# Editing an antibody Fv against dynein light chain

The binder covers a mixed surface on dynein light chain from Sordariomycetes. At its center is a helix rich in acidic residues and glutamines, flanked by a partly hydrophobic strand edge, a charged loop and the basic end of another helix.

Target sequence: MADAKSTSPAPREKLEAQVKSADMTEDMQQECIEVAQEAMAKFTIEKDIAQHIKRTFDERKGPTWHCIVGRNFGSFVTHETKHFIYFYLGHCAILLFKTQ

Starting Fv: VH: QVQLVQSGAEVKKPGASVKVSCKASGYSFDVSFMHWVRQAPGQGLEWMGRILPGFGDIKYAPRLQDRVTMTRDTSTSTVYMELSSLRSEDTAVYYCARFRRPSYDDRQPRSYWGQGTTVTVSS VL: DVVMTQSPLSLPVTLGQPASISCKSSQSLLDSDGKSYLNWFQQRPGQSPRRLIYKASNRDSGVPDRFSGSGSGTDFTLKISRVEAEDVGVYYCMQYLDEPHTFGQGTRLEIK

Numbering runs sequentially along each chain and follows no antibody scheme. All structures and outcomes here are predictions from a model, and none has been checked by experiment. Each round edits the parent, meaning the best design so far.

## Round 1

The edit is R to N at heavy-chain position 101, in CDR-H3. The arginine lies against target Q30, hydrogen-bonds to the backbone of target D27 and forms salt bridges with D27, E31 and E34, although it also sits near target K61.

The variant is much less likely to bind, by the model, and is dropped. It has no reliable placement on the target. Asparagine is probably too short and too neutral to take over the arginine's hold on the acidic helix.

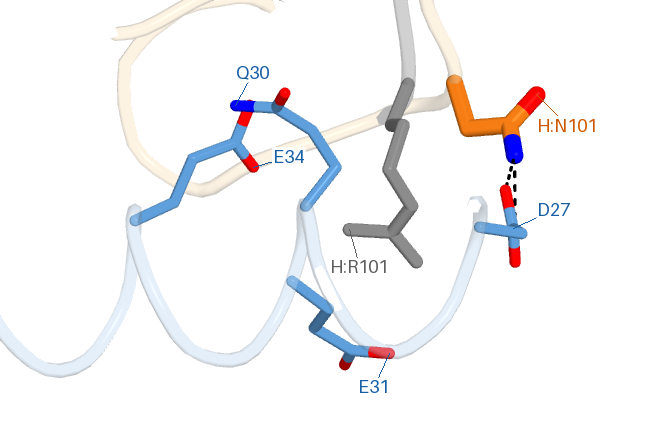
R to N at heavy-chain position 101 beside target D27, Q30, E31 and E34, with the old side chain gray, the new one orange and target residues blue. Each close-up shows one of several predicted models, with close polar atoms joined by dashes; the text follows the consensus of the predictions, so the two can differ.

## Round 2

The edit is D to S at heavy-chain position 57, in CDR-H2, where the aspartate only grazes target V19 and Q29.

This is computed to be unfavorable, so the parent stays. Serine settles against target V19 and heavy-chain H35 gains a hydrogen bond to target E26, but heavy-chain D30 and V31 lose their packing with target E16. That loss may outweigh the gains.

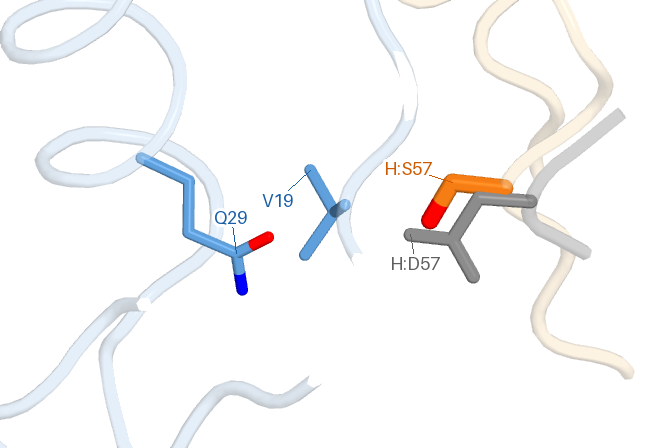
D to S at heavy-chain position 57, with target V19 and Q29.

## Round 3

Also in CDR-H2, the edit is G to V at heavy-chain position 54. The glycine makes faint contact with target E16 and A17.

Valine is computed to be strongly unfavorable and is not kept. The model finds no convincing complex. A branched side chain may crowd the target here, or the loop may need a backbone shape that glycine adopts more easily.

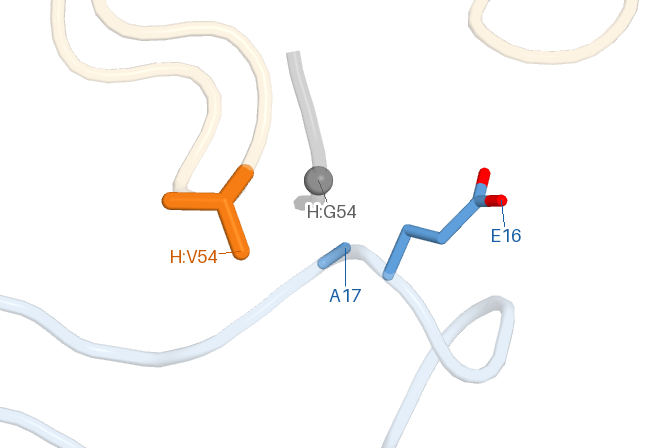
G to V at heavy-chain position 54, with target E16 and A17.

## Round 4

The heavy-chain edits are S to Y at position 32 and Y to S at position 104; the light-chain edits are D to N at position 33 and L to S at position 97. Heavy-chain Y104 rests against target R60 and hydrogen-bonds to it. The others make marginal contacts: heavy-chain S32 with target Q30, light-chain D33 with target M28 and K61, and light-chain L97 with target T25 and K82.

By the model, this combination is far less likely to bind, and it is discarded. Its position on the target is uncertain. Losing the R60 contact or adding bulk near Q30 could be responsible, but the effects cannot be separated.

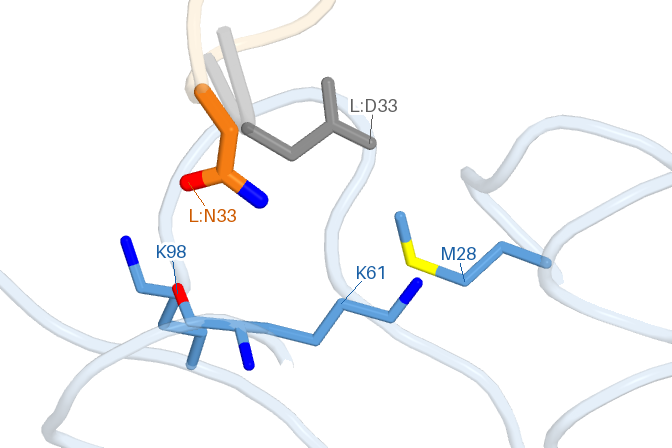
D to N at light-chain position 33, with target M28, K61 and K98.

## Round 5

The heavy chain takes D to L at position 57, Y to G at position 104 and D to Y at position 106, alongside D to H at light-chain position 98. Heavy-chain D57 brushes target V19 and Q29, heavy-chain Y104 holds target R60, and heavy-chain D106 has no lasting contact. Light-chain D98 forms a salt bridge with target K82.

The set is computed to be highly unfavorable, leaving the parent unchanged. No dependable pose emerges. Giving up the partners of R60 and K82 together plausibly loosens the rim of the interface.

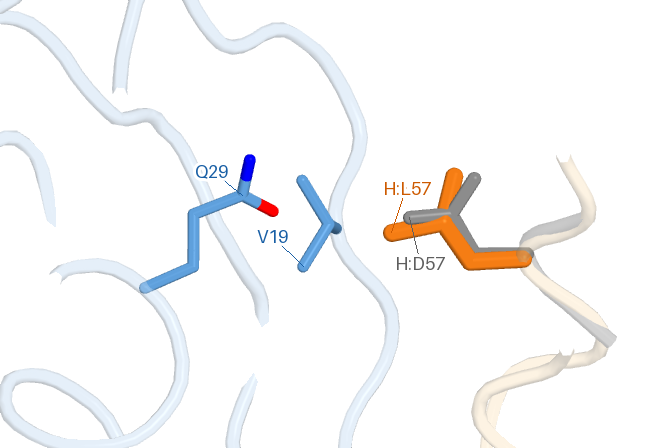
D to L at heavy-chain position 57, laid onto the parent's pose, with target V19 and Q29.

## Round 6

The edits are V to S at heavy-chain position 31 and R to Y at heavy-chain position 101. The valine, in CDR-H1, nestles among target E16, A17, I33 and Q37, and its backbone hydrogen-bonds to target Q30. The arginine pairs with target D27, E31 and E34.

The pair is much less likely to bind, by the model, and is set aside. The binder cannot be placed with confidence, perhaps because it gives up both hydrophobic packing and charge pairing without compensation.

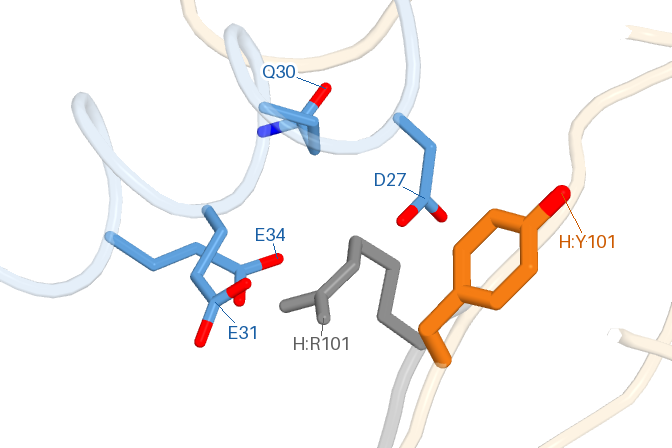
R to Y at heavy-chain position 101, laid onto the parent's pose, with target D27, Q30, E31 and E34.

## Round 7

V to S at heavy-chain position 31 and R to Y at heavy-chain position 101 now come with G to R at heavy-chain position 56 and H to R at light-chain position 101. The old valine and arginine make the contacts just described, while the glycine and histidine have no steady target partner.

This design is computed to be favorable and becomes the parent, with all four edits. The pose shifts. Light-chain R101 forms a salt bridge with target E26, heavy-chain Y101 lies against target E26 and D27, and heavy-chain H35 hydrogen-bonds to E26. Heavy-chain F55 gains packing with target A17 and a backbone-to-backbone hydrogen bond with target V19. Heavy-chain D30 leaves the like-charged target E16, heavy-chain S31 only skims target Q30 and I33, and heavy-chain F33 loses its backbone bond to Q30.

Comparison with round 6 shows that one or both added arginines make the difference. Light-chain R101 is the likelier cause, since heavy-chain R56 has no stable contact.

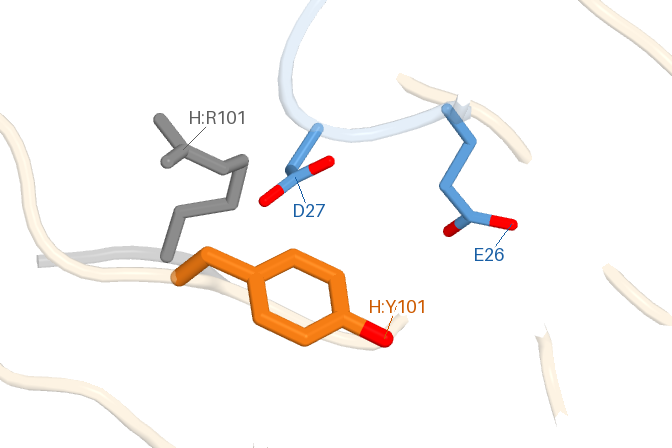
R to Y at heavy-chain position 101, with the old binder laid onto the new pose beside target E26 and D27.

## Round 8

The heavy-chain edits are D to T at position 30 and R to L at position 50, where neither old residue steadily touches the target. The light-chain edits are Y to F at position 37 and R to V at position 101. That tyrosine leans on target T25, and that arginine pairs with target E26.

The result is far less likely to bind, by the model, and is not carried forward. No clear binding geometry remains. Loss of the E26 salt bridge is a reasonable suspect, though it is not isolated.

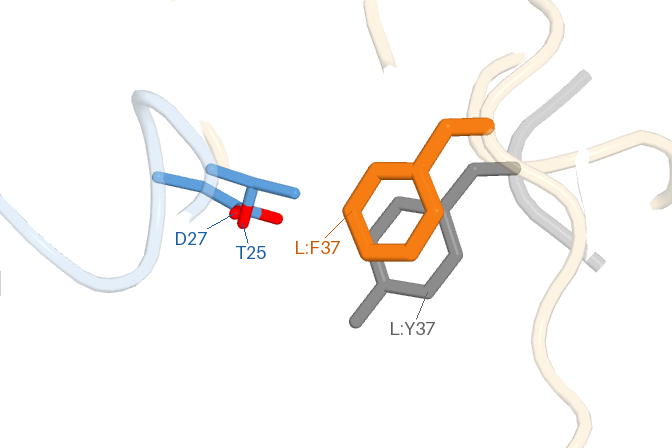
Y to F at light-chain position 37, with target T25 and D27.

## Round 9

The edit is D to S at heavy-chain position 57, as in round 2. In the present parent, the aspartate sits against target V19.

The variant is more likely to bind, by the model, and becomes the parent. Serine keeps the V19 contact, heavy-chain R56 now meets target Q18, and heavy-chain F33 gains packing and a backbone hydrogen bond with target Q30. The same edit thus has opposite effects in different parents. A small neutral residue may help only once the shifted pose has drawn CDR-H2 against the strand.

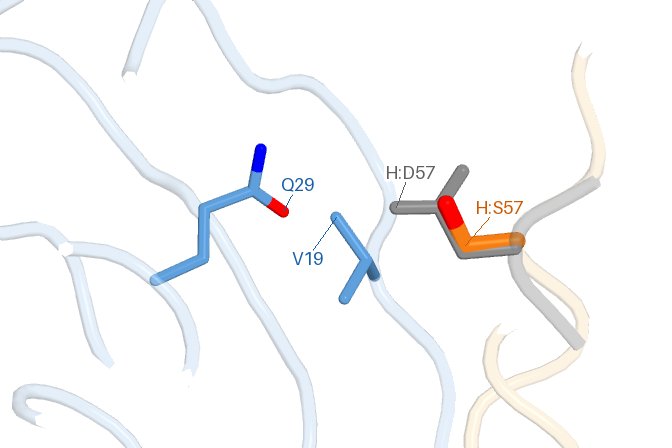
D to S at heavy-chain position 57, beside target V19 and Q29.

## Round 10

All edits are in the heavy chain: S to V at position 31, S to D at position 32, Y to R at position 101 and R to Y at position 107. Both serines lightly touch target Q30, and the first also reaches target I33. The tyrosine covers target E26 and D27, and the arginine forms a salt bridge with target E34.

Together they are computed to be strongly unfavorable and are dropped. The model settles on no pose. Positions 31 and 101 return to starting residues that may not suit the shifted arrangement, while the other edits add an acid near the acidic helix and remove a partner of E34.

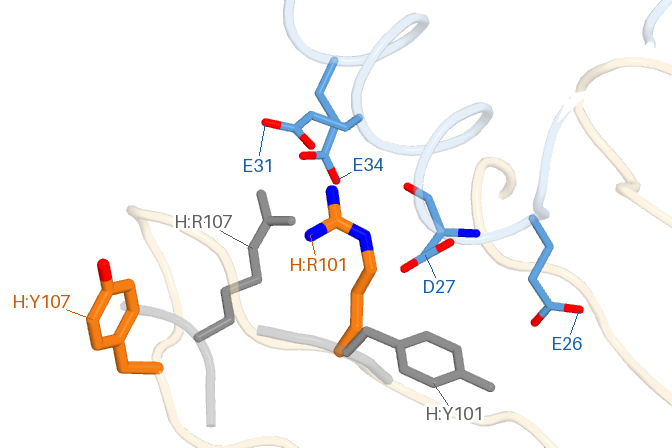
Y to R at heavy-chain position 101 and R to Y at position 107, laid onto the parent's pose, with target E26, D27, E31 and E34.

## Round 11

F to T at heavy-chain position 33 accompanies light-chain edits D to T at position 31, D to N at position 98 and R to H at position 101. The phenylalanine spans target E26, Q29 and Q30. Light-chain D31 grazes the target loop from T81 to H83, while light-chain D98 and R101 pair with target K82 and E26, respectively.

By the model, the variant is much less likely to bind, so the parent stands. Its placement is unreliable. Removing an aromatic ring along with these salt bridges probably strips too much from the interface.

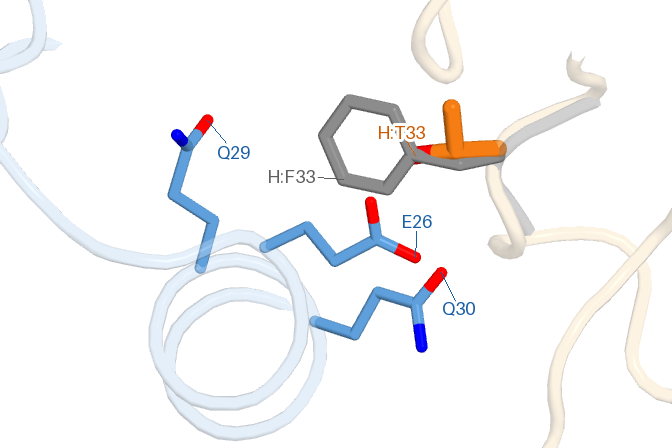
F to T at heavy-chain position 33, laid onto the parent's pose, with target E26, Q29 and Q30.

## Round 12

The edits are H to P at heavy-chain position 35 and D to E at light-chain position 33. The histidine hydrogen-bonds to target E26; the aspartate, in CDR-L1, has no consistent contact.

The pair is computed to be favorable, and both edits enter the parent. Proline makes no steady contact, but glutamate forms a salt bridge with target K98 and a hydrogen bond with target H83, despite nearby target E80. Heavy-chain S31 gains packing with target Q30 and I33 and a hydrogen bond to target E34. Meanwhile, heavy-chain F33 releases Q30 and heavy-chain R107 releases E34. Glutamate's longer reach may explain the gain, although proline could also help by reshaping CDR-H1.

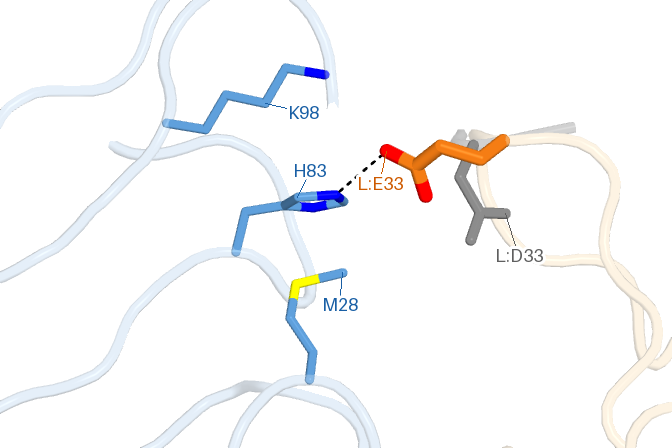
D to E at light-chain position 33, with target M28, H83 and K98.

## Round 13

The edits are R to I at heavy-chain position 100 and L to D at light-chain position 97. The arginine lies along target Q30 and forms a salt bridge with target E34. The leucine rests against target K82 and hydrogen-bonds to it through the backbone.

This is computed to be very unfavorable, and neither edit is kept. No trustworthy complex is predicted. Isoleucine cannot pair with E34, and aspartate may be a poor substitute for nonpolar contact with K82, despite the complementary charge.

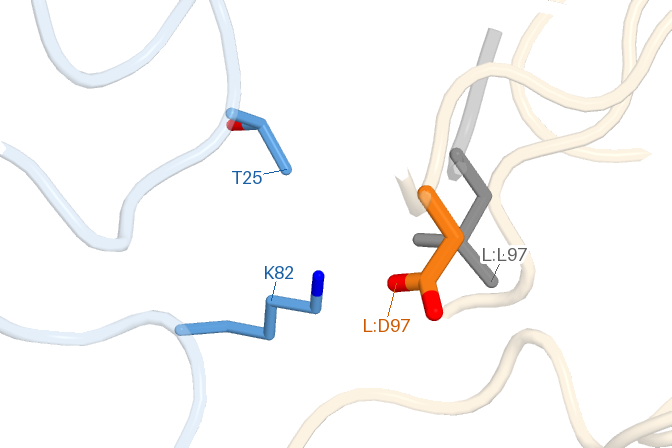
L to D at light-chain position 97, with target T25 and K82.

## Round 14

The heavy chain takes R to Y at position 50, L to N at position 52 and F to R at position 99, with Y to L at light-chain position 37. Heavy-chain R50 now pairs with target E26. The old leucine skims target V19 and I33, and the phenylalanine skims target Q30. Light-chain Y37 both contacts and hydrogen-bonds to target T25 and D27.

The design is far less likely to bind, by the model, and is discarded. It lacks a well-defined pose. Lost polar contacts at the start of the helix are a plausible cause, but no single edit can be blamed.

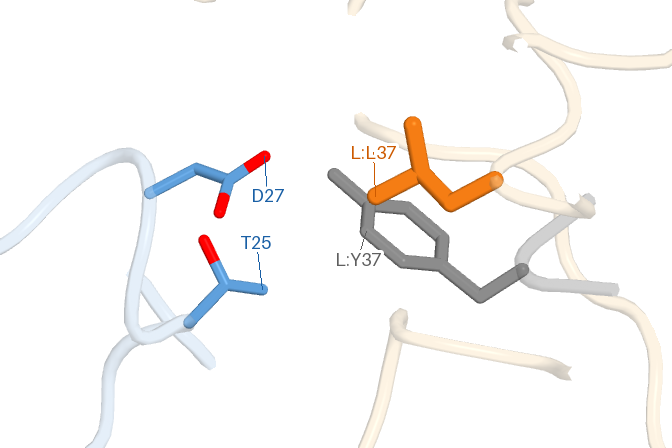
Y to L at light-chain position 37, with target T25 and D27.

## Round 15

The heavy-chain edits are F to I at position 99, S to T at position 103 and D to T at position 105, joined by D to A at light-chain position 60. The phenylalanine and serine brush target Q30, and the serine also brushes target E34. Neither aspartate holds a target contact.

The variant is more likely to bind, by the model, and becomes the parent. Heavy-chain T103 fits against target E31, heavy-chain T105 just reaches target R60, and heavy-chain I99 still grazes Q30. Light-chain A60 makes no lasting contact. There are costs: heavy-chain S31, S57 and R72 lose contacts with target Q30, V19 and E16, respectively, and light-chain E99 approaches the like-charged target E26. The contacts do not clearly explain the gain; removing negative charge opposite an acidic surface may contribute.

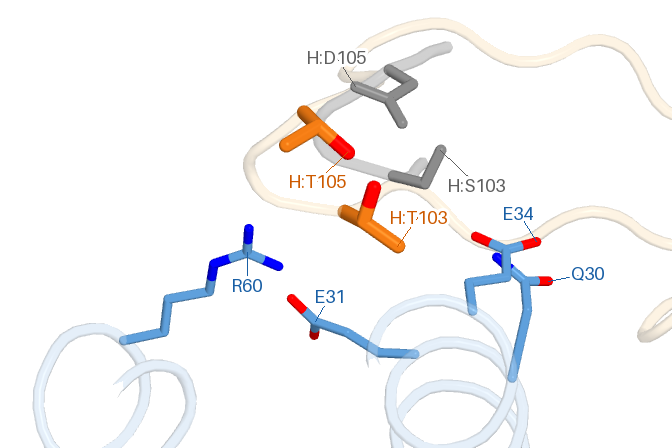
S to T at heavy-chain position 103 and D to T at position 105, with target Q30, E31, E34 and R60.

## Round 16

The edit is S to A at heavy-chain position 31. The serine touches target I33 and hydrogen-bonds to target E34.

The edit is computed to be about neutral, and the parent is retained. Alanine sits against target Q30, I33 and E34, so added packing may offset the lost hydrogen bond.

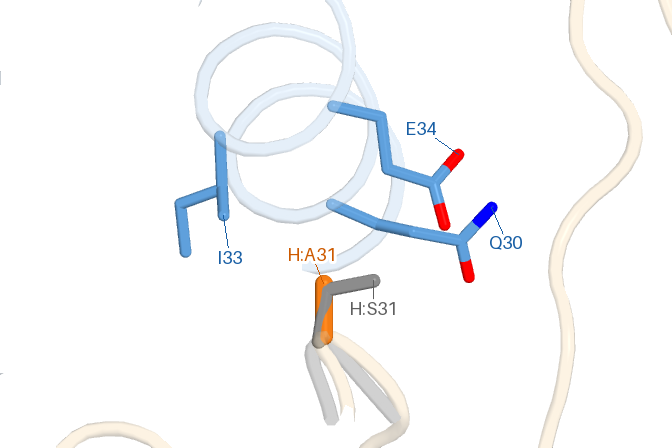
S to A at heavy-chain position 31, with target Q30, I33 and E34.

## The resulting design

The best design comes from round 15 and is far more likely to bind than the start, by the model. It carries heavy-chain S31, P35, R56, S57, I99, Y101, T103 and T105, with light-chain E33, A60 and R101.

Final Fv: VH: QVQLVQSGAEVKKPGASVKVSCKASGYSFDSSFMPWVRQAPGQGLEWMGRILPGFRSIKYAPRLQDRVTMTRDTSTSTVYMELSSLRSEDTAVYYCARIRYPTYTDRQPRSYWGQGTTVTVSS VL: DVVMTQSPLSLPVTLGQPASISCKSSQSLLDSEGKSYLNWFQQRPGQSPRRLIYKASNRASGVPDRFSGSGSGTDFTLKISRVEAEDVGVYYCMQYLDEPRTFGQGTRLEIK

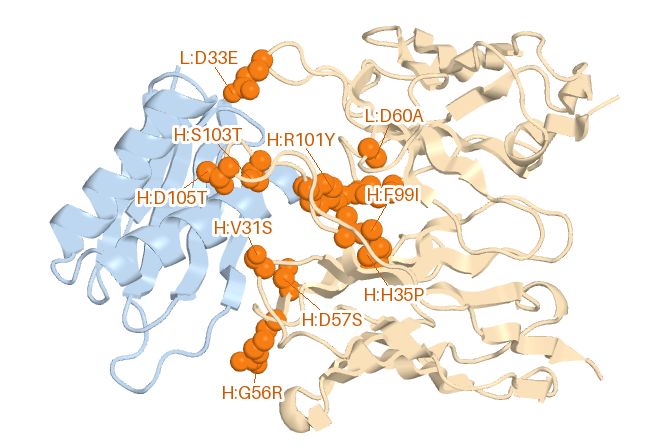
The whole final complex, with the target pale blue, the binder pale orange and side chains that differ from the start as orange spheres.

## What this target wants

The predictions favor positive side chains facing the target's acids. Light-chain R101 and heavy-chain R50 pair with target E26, light-chain K55 with target D27, heavy-chain R100 with target E34, and heavy-chain R56 with target E16.

Aromatic residues supply much of the modelled packing. Heavy-chain F33 and Y101 and light-chain Y37 cover the start of the helix, with the tyrosines adding hydrogen bonds. Heavy-chain F55 lies among target A17, Q18, V19, I33 and L89 and bonds to the backbone of V19. At the rim, heavy-chain Y104 meets target R60, light-chain L97 and D98 offer target K82 a nonpolar surface and an acid, and light-chain S32 hydrogen-bonds to target E80 and H83.

In this pose, the predictions favor serine over aspartate at heavy-chain position 57 and accept serine or alanine at heavy-chain position 31. In the starting design, they disfavor valine at heavy-chain position 54 and asparagine at heavy-chain position 101. They also argue against removing salt bridges or aromatic contacts without compensation, although most of that evidence comes from grouped edits. An edit that is computed to be unfavorable in one pose can be worth trying again after the pose changes.